# Designing a minibinder against a Glycomyces anti-anti-sigma factor

The site on this Glycomyces anti-anti-sigma factor posed a problem of mixed chemistry: valine and leucine side chains lay among acidic loops and helices bearing arginines. A binder had to cover the nonpolar surface while accommodating charges of both signs. All structures and binding outcomes described here were computed, and none was measured.

Target sequence: MTAEPAVDTWPLRIEECECHAGGIAIFGEIDLNGHAQWEHALRLSIGITRETHVHLAGLRFIDVRGVAMLVNIADELSGGKRVVVHDAPPGLHRVMEVLWSDSGAAIEIEGRQ

Starting 63-residue minibinder: MTEEEFKKLLKRLADPKSEYSKAPYKRLKKKFSDEEIREFFRDLSEIVFNRDEEKLKEILKLL

A model of the two together, with the target as the first chain:
């Protein structure tokens, strides 16, 4: 029951980051199986801090619905709150550019590729 | 169809808020396995990148 592999084998793992209060670090893939966990983590983080830092260096894949969840949650923000996405994969950049290029959501996307 | 209509359809298919209305996602869950639905959402990324209206039409037939 406690036999966890040495490599990250969970489909999706979300941890609090050590660099920013309330920030999260994402590992694995965000797809159908991970959508609820993804949404929950984002909603908790936005309730803690003015800037929600999301570290995606460990994210291997995010589907279109996962990106939609991020945008919708950021669009609900007010009072100067925003989301800062670090190390966004190219797929997230492209989906944002194609579908939400004129979005007023409070998202800042940093990093490349 | 126009580019705006194409984008609206894709956003509607992806929109998590649609799960409490007559959303395509809820309909997919009734007909398809979790793995098939997972692949559906992965395919939407390709449709976005390539503006693949024919593939979108095929997906809409599943709904």
């Amino acid at each position: 029951m406690t036999a966890e592999p040495a490599v990250d084998t969970w489909p999706l793992r979300i941890e609090e980051c050590e660099c920013h209060a309330g920030g999260i670090a994402i590992f694995g893939e965000i797809d159908l199986n991970g959508h609820a966990q993804w949404e929950h983590a984002l909603r908790l983080s936005i309730g803690i801090t003015r800037e929600t830092h999301v570290h995606l260096a460990g994210l291997r894949f995010i589907d279109v619905r996962g990106v939609a969840m991020l945008v919708n949650i950021a669009d609900e923000l007010s009072g100067g709150k925003r989301v800062v996405v670090h190390d966004a994969p190219p797929g997230l950049h492209r989906v944002m550019e194609v579908l939400w290029s004129d979005s007023g959501a409070a998202i800042e996307i940093e990093g490349r590729q | 169809m126009t580019e705006e209509e194409f984008k609206k359809l894709l956003k509607r298919l992806a929109d998590p808020k649609s799960e409490y209305s007559k959303a395509p996602y809820k309909r997919l869950k009734k007909k398809f396995s979790d793995e098939e639905i997972r692949e559906f959402f992965r395919d939407l990324s390709e449709i976005v990148f390539n503006r693949d209206e024919e593939k979108l039409k095929e997906i809409l037939k599943l709904l």

In the starting model, the binder's first helix lay against target Leu99, Trp100 and Val64, and the following loop reached target Met69 and Asn72. Its third helix ran from target Leu32 to Val98. Each design was built on, and compared with, the best so far, called the incumbent. All mutations were in the binder.

## K11R+D15N+S45T

Predicted affinity rose sharply with K11R+D15N+S45T. In the first helix, Arg11 kept the lysine's packing against target Leu99 and Trp100 and its hydrogen bond to the Leu99 backbone, and added a salt bridge to target Asp102. In the third, Ser45 had only grazed target Val64, whereas Thr45 hydrogen-bonded to that backbone and packed against target Phe61 and Asp63. Loop residue Asn15 gave up the aspartate's hydrogen bond to target Asn72. The new contacts at 11 and 45 plausibly outweighed that loss, and this design became the incumbent.

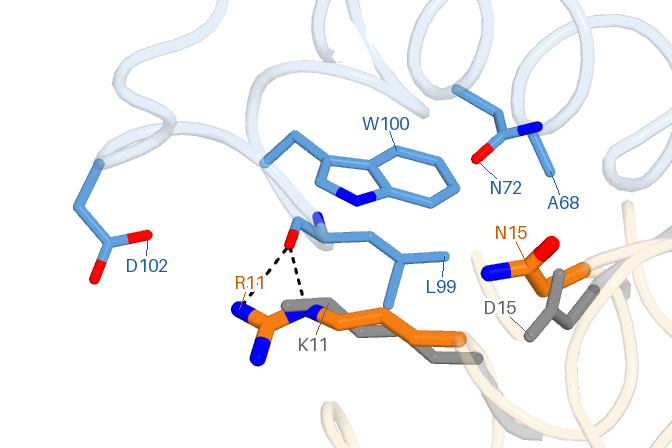
K11R and D15N near target Asn72, Leu99, Trp100 and Asp102, with old side chains gray, new ones orange and target residues blue. Here and below, any dashes link polar atoms that lie close in one sampled model; the text counts only contacts that most of the models share.

## K17A+R38K+V48E

The calculation strongly disfavored K17A+R38K+V48E and yielded no reliable pose. In the incumbent, Lys17 and Arg38 had formed salt bridges with target Glu76 and Asp31, respectively, while Val48 rested on target Val95, Val98 and Leu99. Alanine could not make the first bridge, and a carboxylate would be costly to bury in that nonpolar patch, but the individual effects could not be separated.

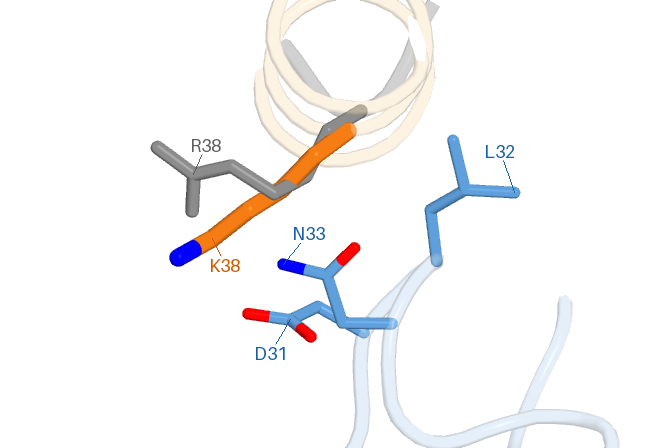
R38K beside target Asp31, Leu32 and Asn33.

## K7M+A14E

K7M+A14E was predicted to impair binding severely, and the model could not place the binder with confidence. In the first helix, Lys7 had lain against target Leu99, a role methionine might also fill. Ala14 had fitted against target Val64, making the larger, charged glutamate the likelier problem.

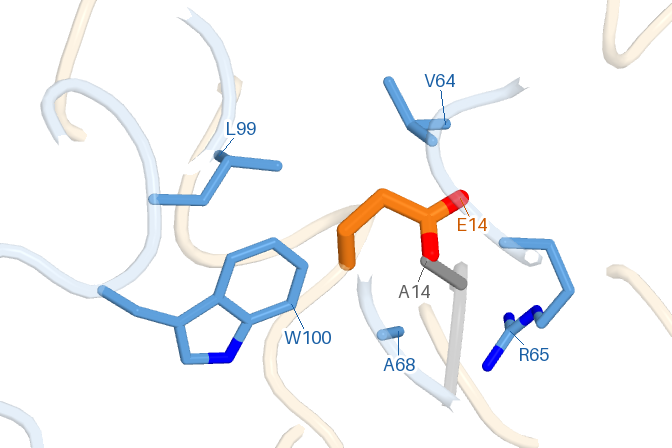
A14E among target Val64, Arg65, Ala68, Leu99 and Trp100.

## L13Y+V48A

Predicted affinity was essentially unchanged by L13Y+V48A, so the incumbent stayed. Tyr13, like the leucine, merely brushed target Arg65. Ala48 lost the valine's contacts with target Val95 and Val98 but still reached Leu99. A smaller nonpolar residue thus seemed tolerable at 48, at least alongside Tyr13.

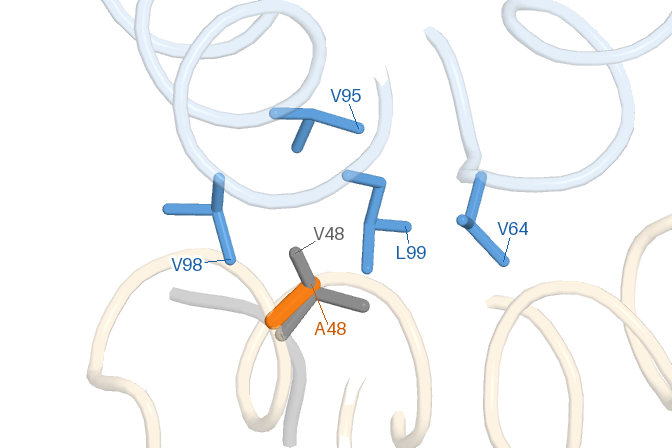
V48A facing target Val64, Val95, Val98 and Leu99.

## R11Q+F41A

With R11Q+F41A, the binder was far less likely to bind, by the model, and no dependable pose emerged. Neutral glutamine could not reproduce the arginine's salt bridge to target Asp102. In the third helix, alanine removed the ring that had covered target Asp63 and Arg65. Either loss could have mattered.

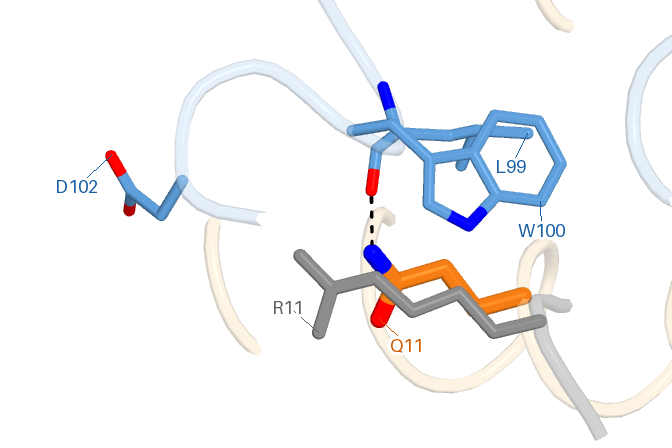
R11Q near target Leu99, Trp100 and Asp102.

## L13F+A14G+R51S

Predicted affinity fell steeply with L13F+A14G+R51S. Neither Phe13 nor Gly14 held a steady contact, whereas Ala14 had touched target Val64 and made a backbone hydrogen bond to target Arg65. Ser51, just past the third helix, traded the arginine's packing on target Val98 for a backbone hydrogen bond to target Arg94. The pose shifted, and binder residues 7, 10 and 11 lost contacts with target Leu99. Glycine may have loosened the first helix as well as removing a methyl group.

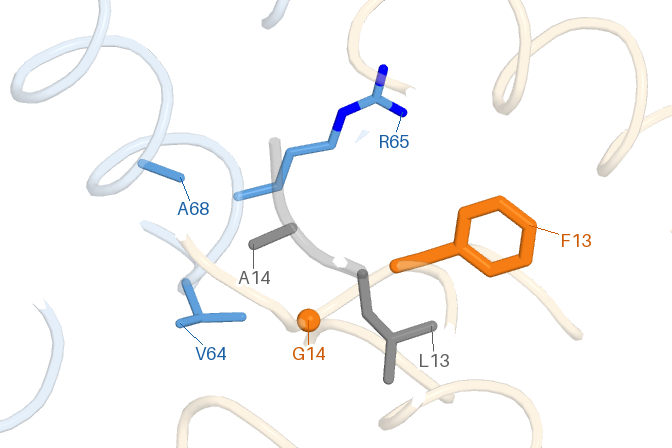
A14G and L13F beside target Val64, Arg65 and Ala68.

## R11A+N15V

R11A+N15V was heavily disfavored by the calculation. Ala11 only skimmed target Leu99, giving up the arginine's hydrogen bond, salt bridge and packing on target Trp100. Val15 reached Trp100, which the asparagine had not, but binder Lys7 lost its contact with Leu99. A nonpolar contact from the loop apparently could not replace the long basic side chain.

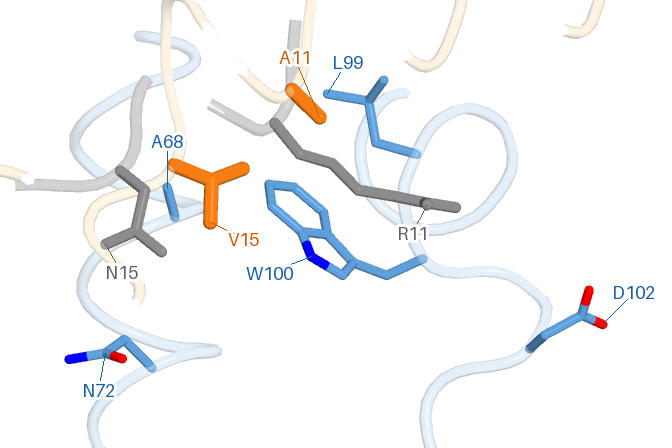
R11A and N15V with target Ala68, Asn72, Leu99, Trp100 and Asp102.

## R38L+F41D+L44I

A large decrease in predicted affinity followed R38L+F41D+L44I, which left the binder without a credible pose. All lay along the third helix. Leu38 could not pair with target Asp31 as arginine had, and Asp41 put an acid where a ring had contacted target Asp63 and Arg65. Isoleucine altered the shape of the side chain that had met target Val64. Lost charge pairing and packing probably both contributed.

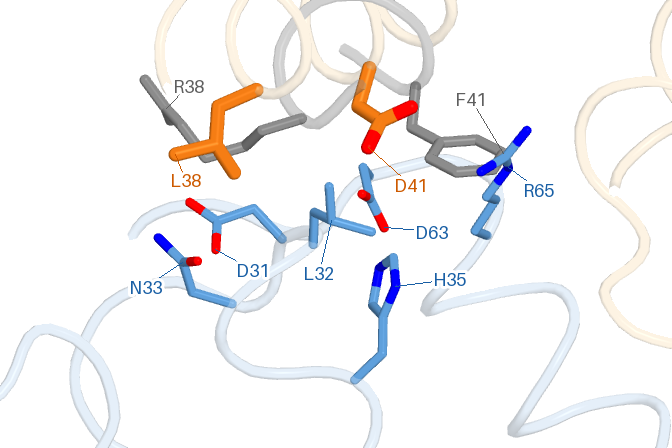
R38L and F41D near target Asp31, Leu32, Asn33, Asp63 and Arg65.

## R11K+R51N

R11K+R51N was predicted to impair binding greatly. Lys11 retained the contacts with target Leu99 and Trp100 but missed the salt bridge to target Asp102. Asn51 lost the arginine's packing on target Val98 and found no steady partner. Positive charge alone thus did not secure the bridge, which may have needed arginine's longer reach, although the mutation at 51 could also explain the decline.

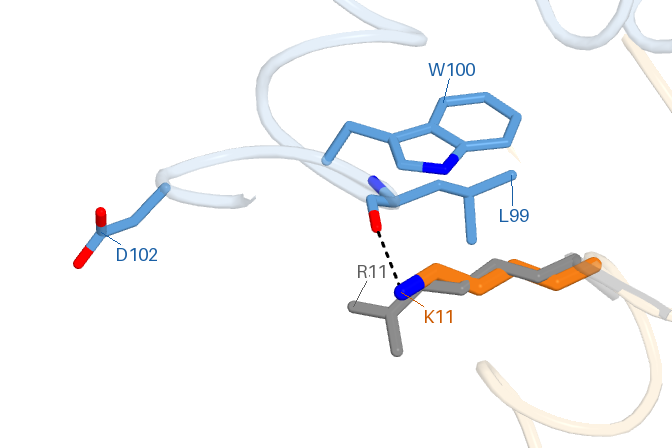
R11K beside target Leu99, Trp100 and Asp102.

## D34H+F49I

Predicted affinity increased with D34H+F49I. Early in the third helix, Asp34 had scarcely reached target Leu32, whereas His34 packed against it and hydrogen-bonded to target Asn33. It also removed a negative charge near an acidic target loop. At the other end, Ile49 gave up the phenylalanine's contacts with target Gly91 and Val95, stayed against Arg94 and gained a backbone hydrogen bond to it. Either mutation may have helped, and both passed into the new incumbent.

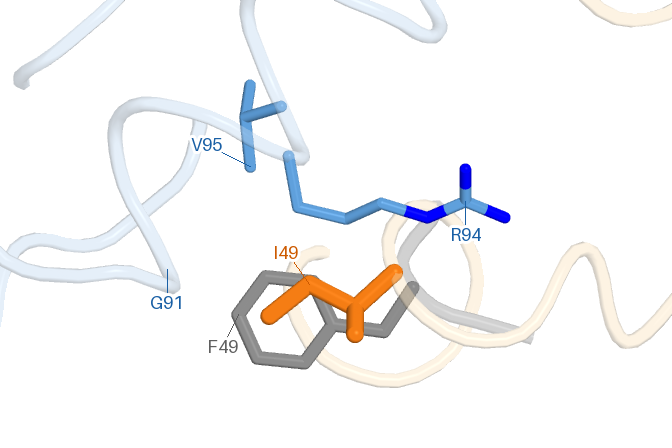
F49I near target Gly91, Arg94 and Val95.

## E35D+F41M

By the model, E35D+F41M made the binder much less likely to bind. Glu35, in the third helix, had been only marginally in contact with target Asn33, and the shorter aspartate had no steady partner. Met41 still packed on target Arg65, while binder Pro16 lost target Met69. These small changes hardly explained the drop, though a flexible chain may have supported Arg65 less well than a flat ring.

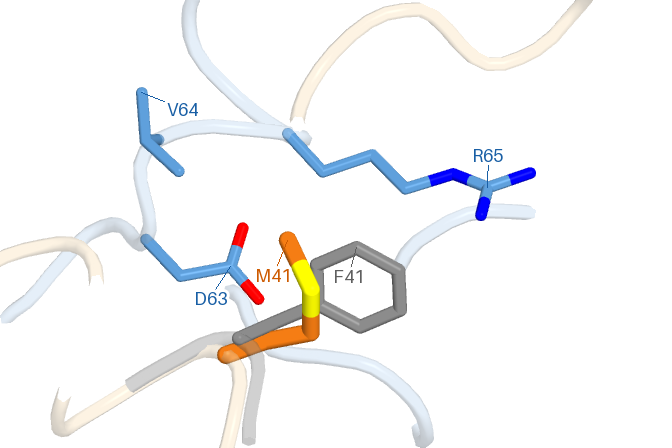
F41M beside target Asp63, Val64 and Arg65.

## P16F+Y25W

The calculation neither favored nor disfavored P16F+Y25W, and the incumbent was retained. In the loop, Phe16 lost the proline's packing on target Met69 and only grazed Arg65. In the second helix, Trp25 covered target Leu32 as tyrosine had, suggesting that either ring could serve.

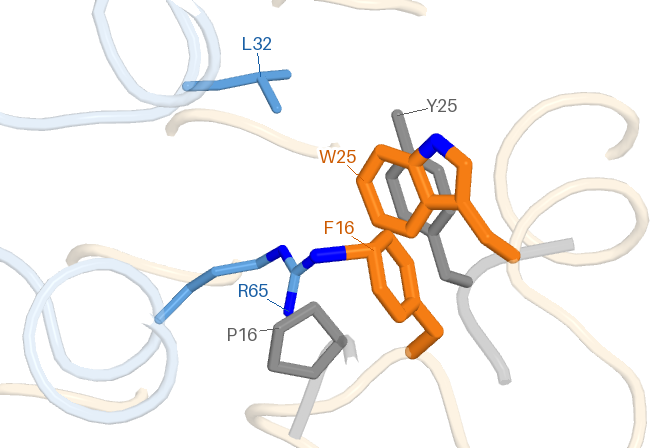
P16F and Y25W with target Leu32 and Arg65, the old binder superimposed on the new pose.

## Y25K+L44F

Y25K+L44F brought a steep fall in predicted affinity. Lys25 abandoned the tyrosine's contact with target Leu32, consistent with a preference for a ring there. Phe44 still met target Val64, though its bulk may have fitted less well than leucine. Binder Lys17 also lost its bridge to target Glu76, but that had happened without a net penalty in the preceding design.

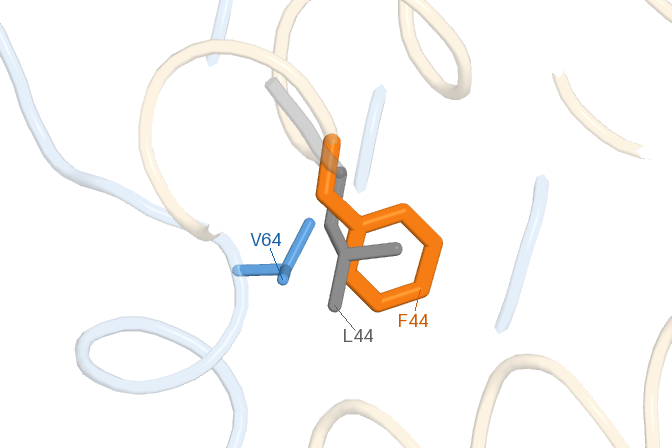
L44F against target Val64.

## L10A+T45A

Predicted affinity decreased with L10A+T45A. Ala10 still packed on target Leu99 from the first helix. Ala45, however, lost the threonine's hydrogen bond to the target Val64 backbone and only skirted Phe61 and Asp63. Since serine had also made little contact here, threonine's combination of hydroxyl and methyl groups seemed to suit this spot.

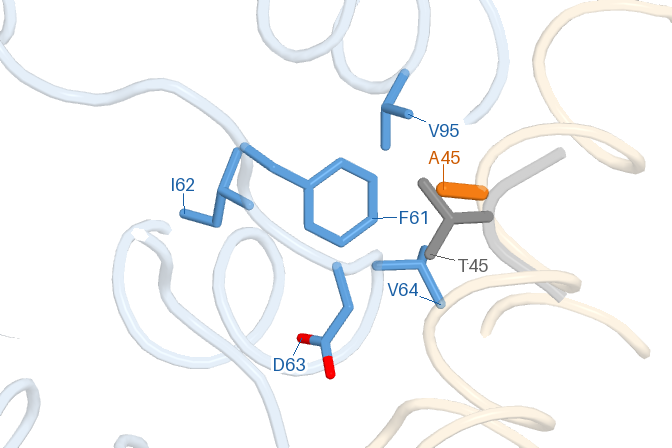
T45A among target Phe61, Ile62, Asp63, Val64 and Val95.

## A14T+R42D+L44R

The calculation strongly disfavored A14T+R42D+L44R and settled on no trustworthy pose. In the third helix, Arg42 had bridged target Glu29 and Asp31 and lain against Phe61, so aspartate would be expected to turn attraction into repulsion. Ala14 and Leu44 had both contacted target Val64, where their more polar, larger replacements were probably also unsuitable.

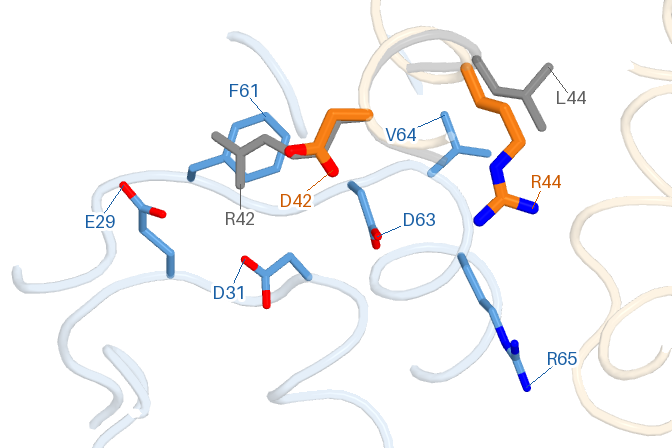
R42D and L44R near target Glu29, Asp31, Phe61, Asp63, Val64 and Arg65.

## L44A+R51Q

L44A+R51Q lowered predicted affinity substantially. Ala44 no longer held contact with target Val64. Gln51 relieved the arginine's like-charge approach to target Arg94 but lost its packing on Val98, and binder Tyr25 left target Leu32. The lost packing apparently outweighed any electrostatic relief.

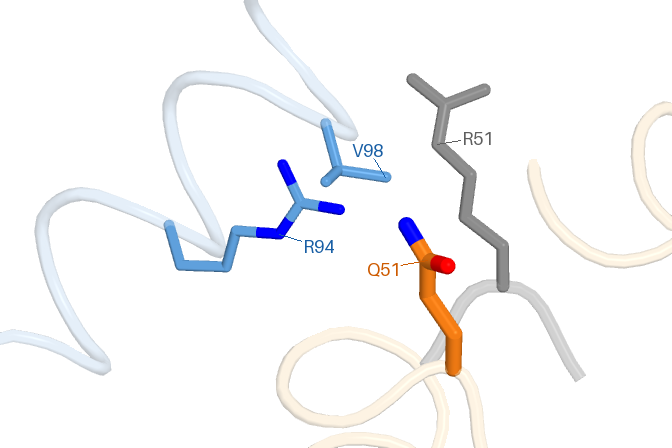
R51Q beside target Arg94 and Val98.

## K17R+F41Y

K17R+F41Y was predicted to improve binding. Arg17 preserved the lysine's packing on target Asn72 and salt bridge to Glu76, while neighboring binder Pro16 gained contacts with target Arg65, Ala68 and Asn72. Tyr41 stayed against target Arg65 and also packed on Asp63, which phenylalanine no longer did in the incumbent. A ring with a polar tip plausibly suited this charged surface, but the better-seated loop could equally explain the gain. This design became the incumbent.

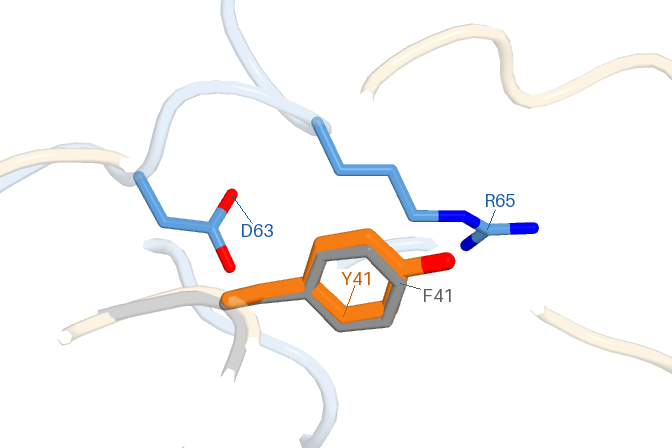
F41Y against target Asp63 and Arg65.

## F6W+R38H

By the model, F6W+R38H left the binder less likely to bind. In the first helix, Trp6 packed on target Val98 as phenylalanine had. His38 kept the packing on target Asp31 and Leu32, but offered Asp31 a hydrogen bond in place of a salt bridge. Binder Arg11 also lost its bridge to target Asp102. Weaker charge pairing was the likely cost.

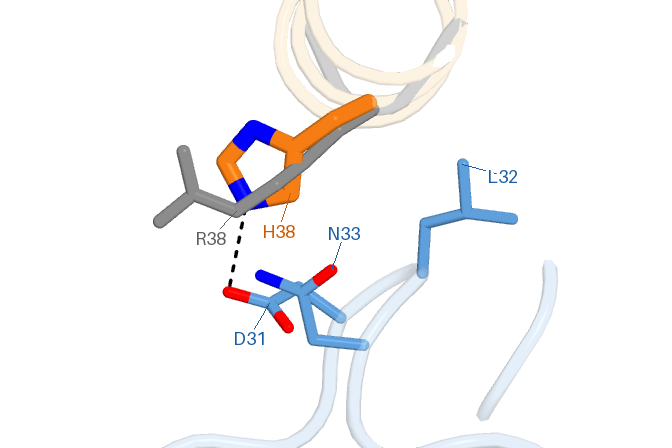
R38H beside target Asp31, Leu32 and Asn33.

## The final design and the target's preferences

The best design carried K11R+D15N+K17R+D34H+F41Y+S45T+F49I. Its modelled interface was confident, and its predicted affinity was far above that of the start.

Final sequence: MTEEEFKKLLRRLANPRSEYSKAPYKRLKKKFSHEEIREFYRDLTEIVINRDEEKLKEILKLL

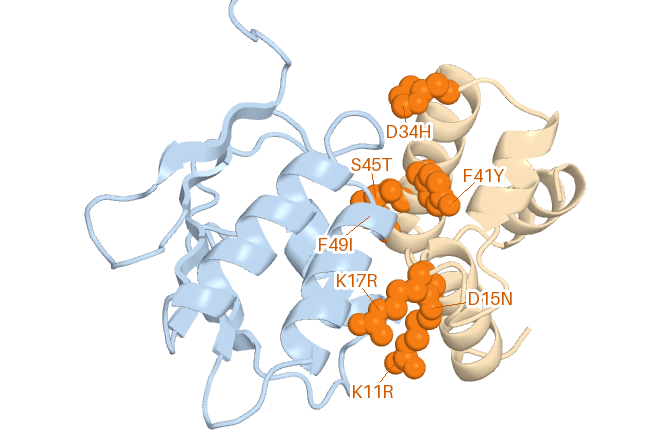
The final complex, with the target pale blue, the binder pale orange and side chains differing from the start as orange spheres.

Because mutations always came in groups, preferences at single positions remained inferences. Against the target's acids, the predictions favored binder arginines: Arg11 for Asp102, Arg17 for Glu76, Arg38 for Asp31, and Arg42 for Glu29 and Asp31. Binder Arg11 also helped Lys7 and Leu10 cover target Leu99.

Around target Val64, they favored small Ala14, nonpolar Leu44 and hydrogen-bonding Thr45 on the binder. They also favored an aromatic residue at 41, with tyrosine in the best design, over target Asp63 and Arg65, and a ring at 25 together with His34 over target Leu32. Binder position 48 accepted valine or alanine, and Ile49 sat against target Arg94.

The predictions argued against charges at binder positions 14, 44 and 48, acids at 41 and 42, and shorter replacements for Arg11 or Arg38. Every design that replaced binder Arg51 was also disfavored, although its final contact, a like-charge approach to target Arg94, did not explain why.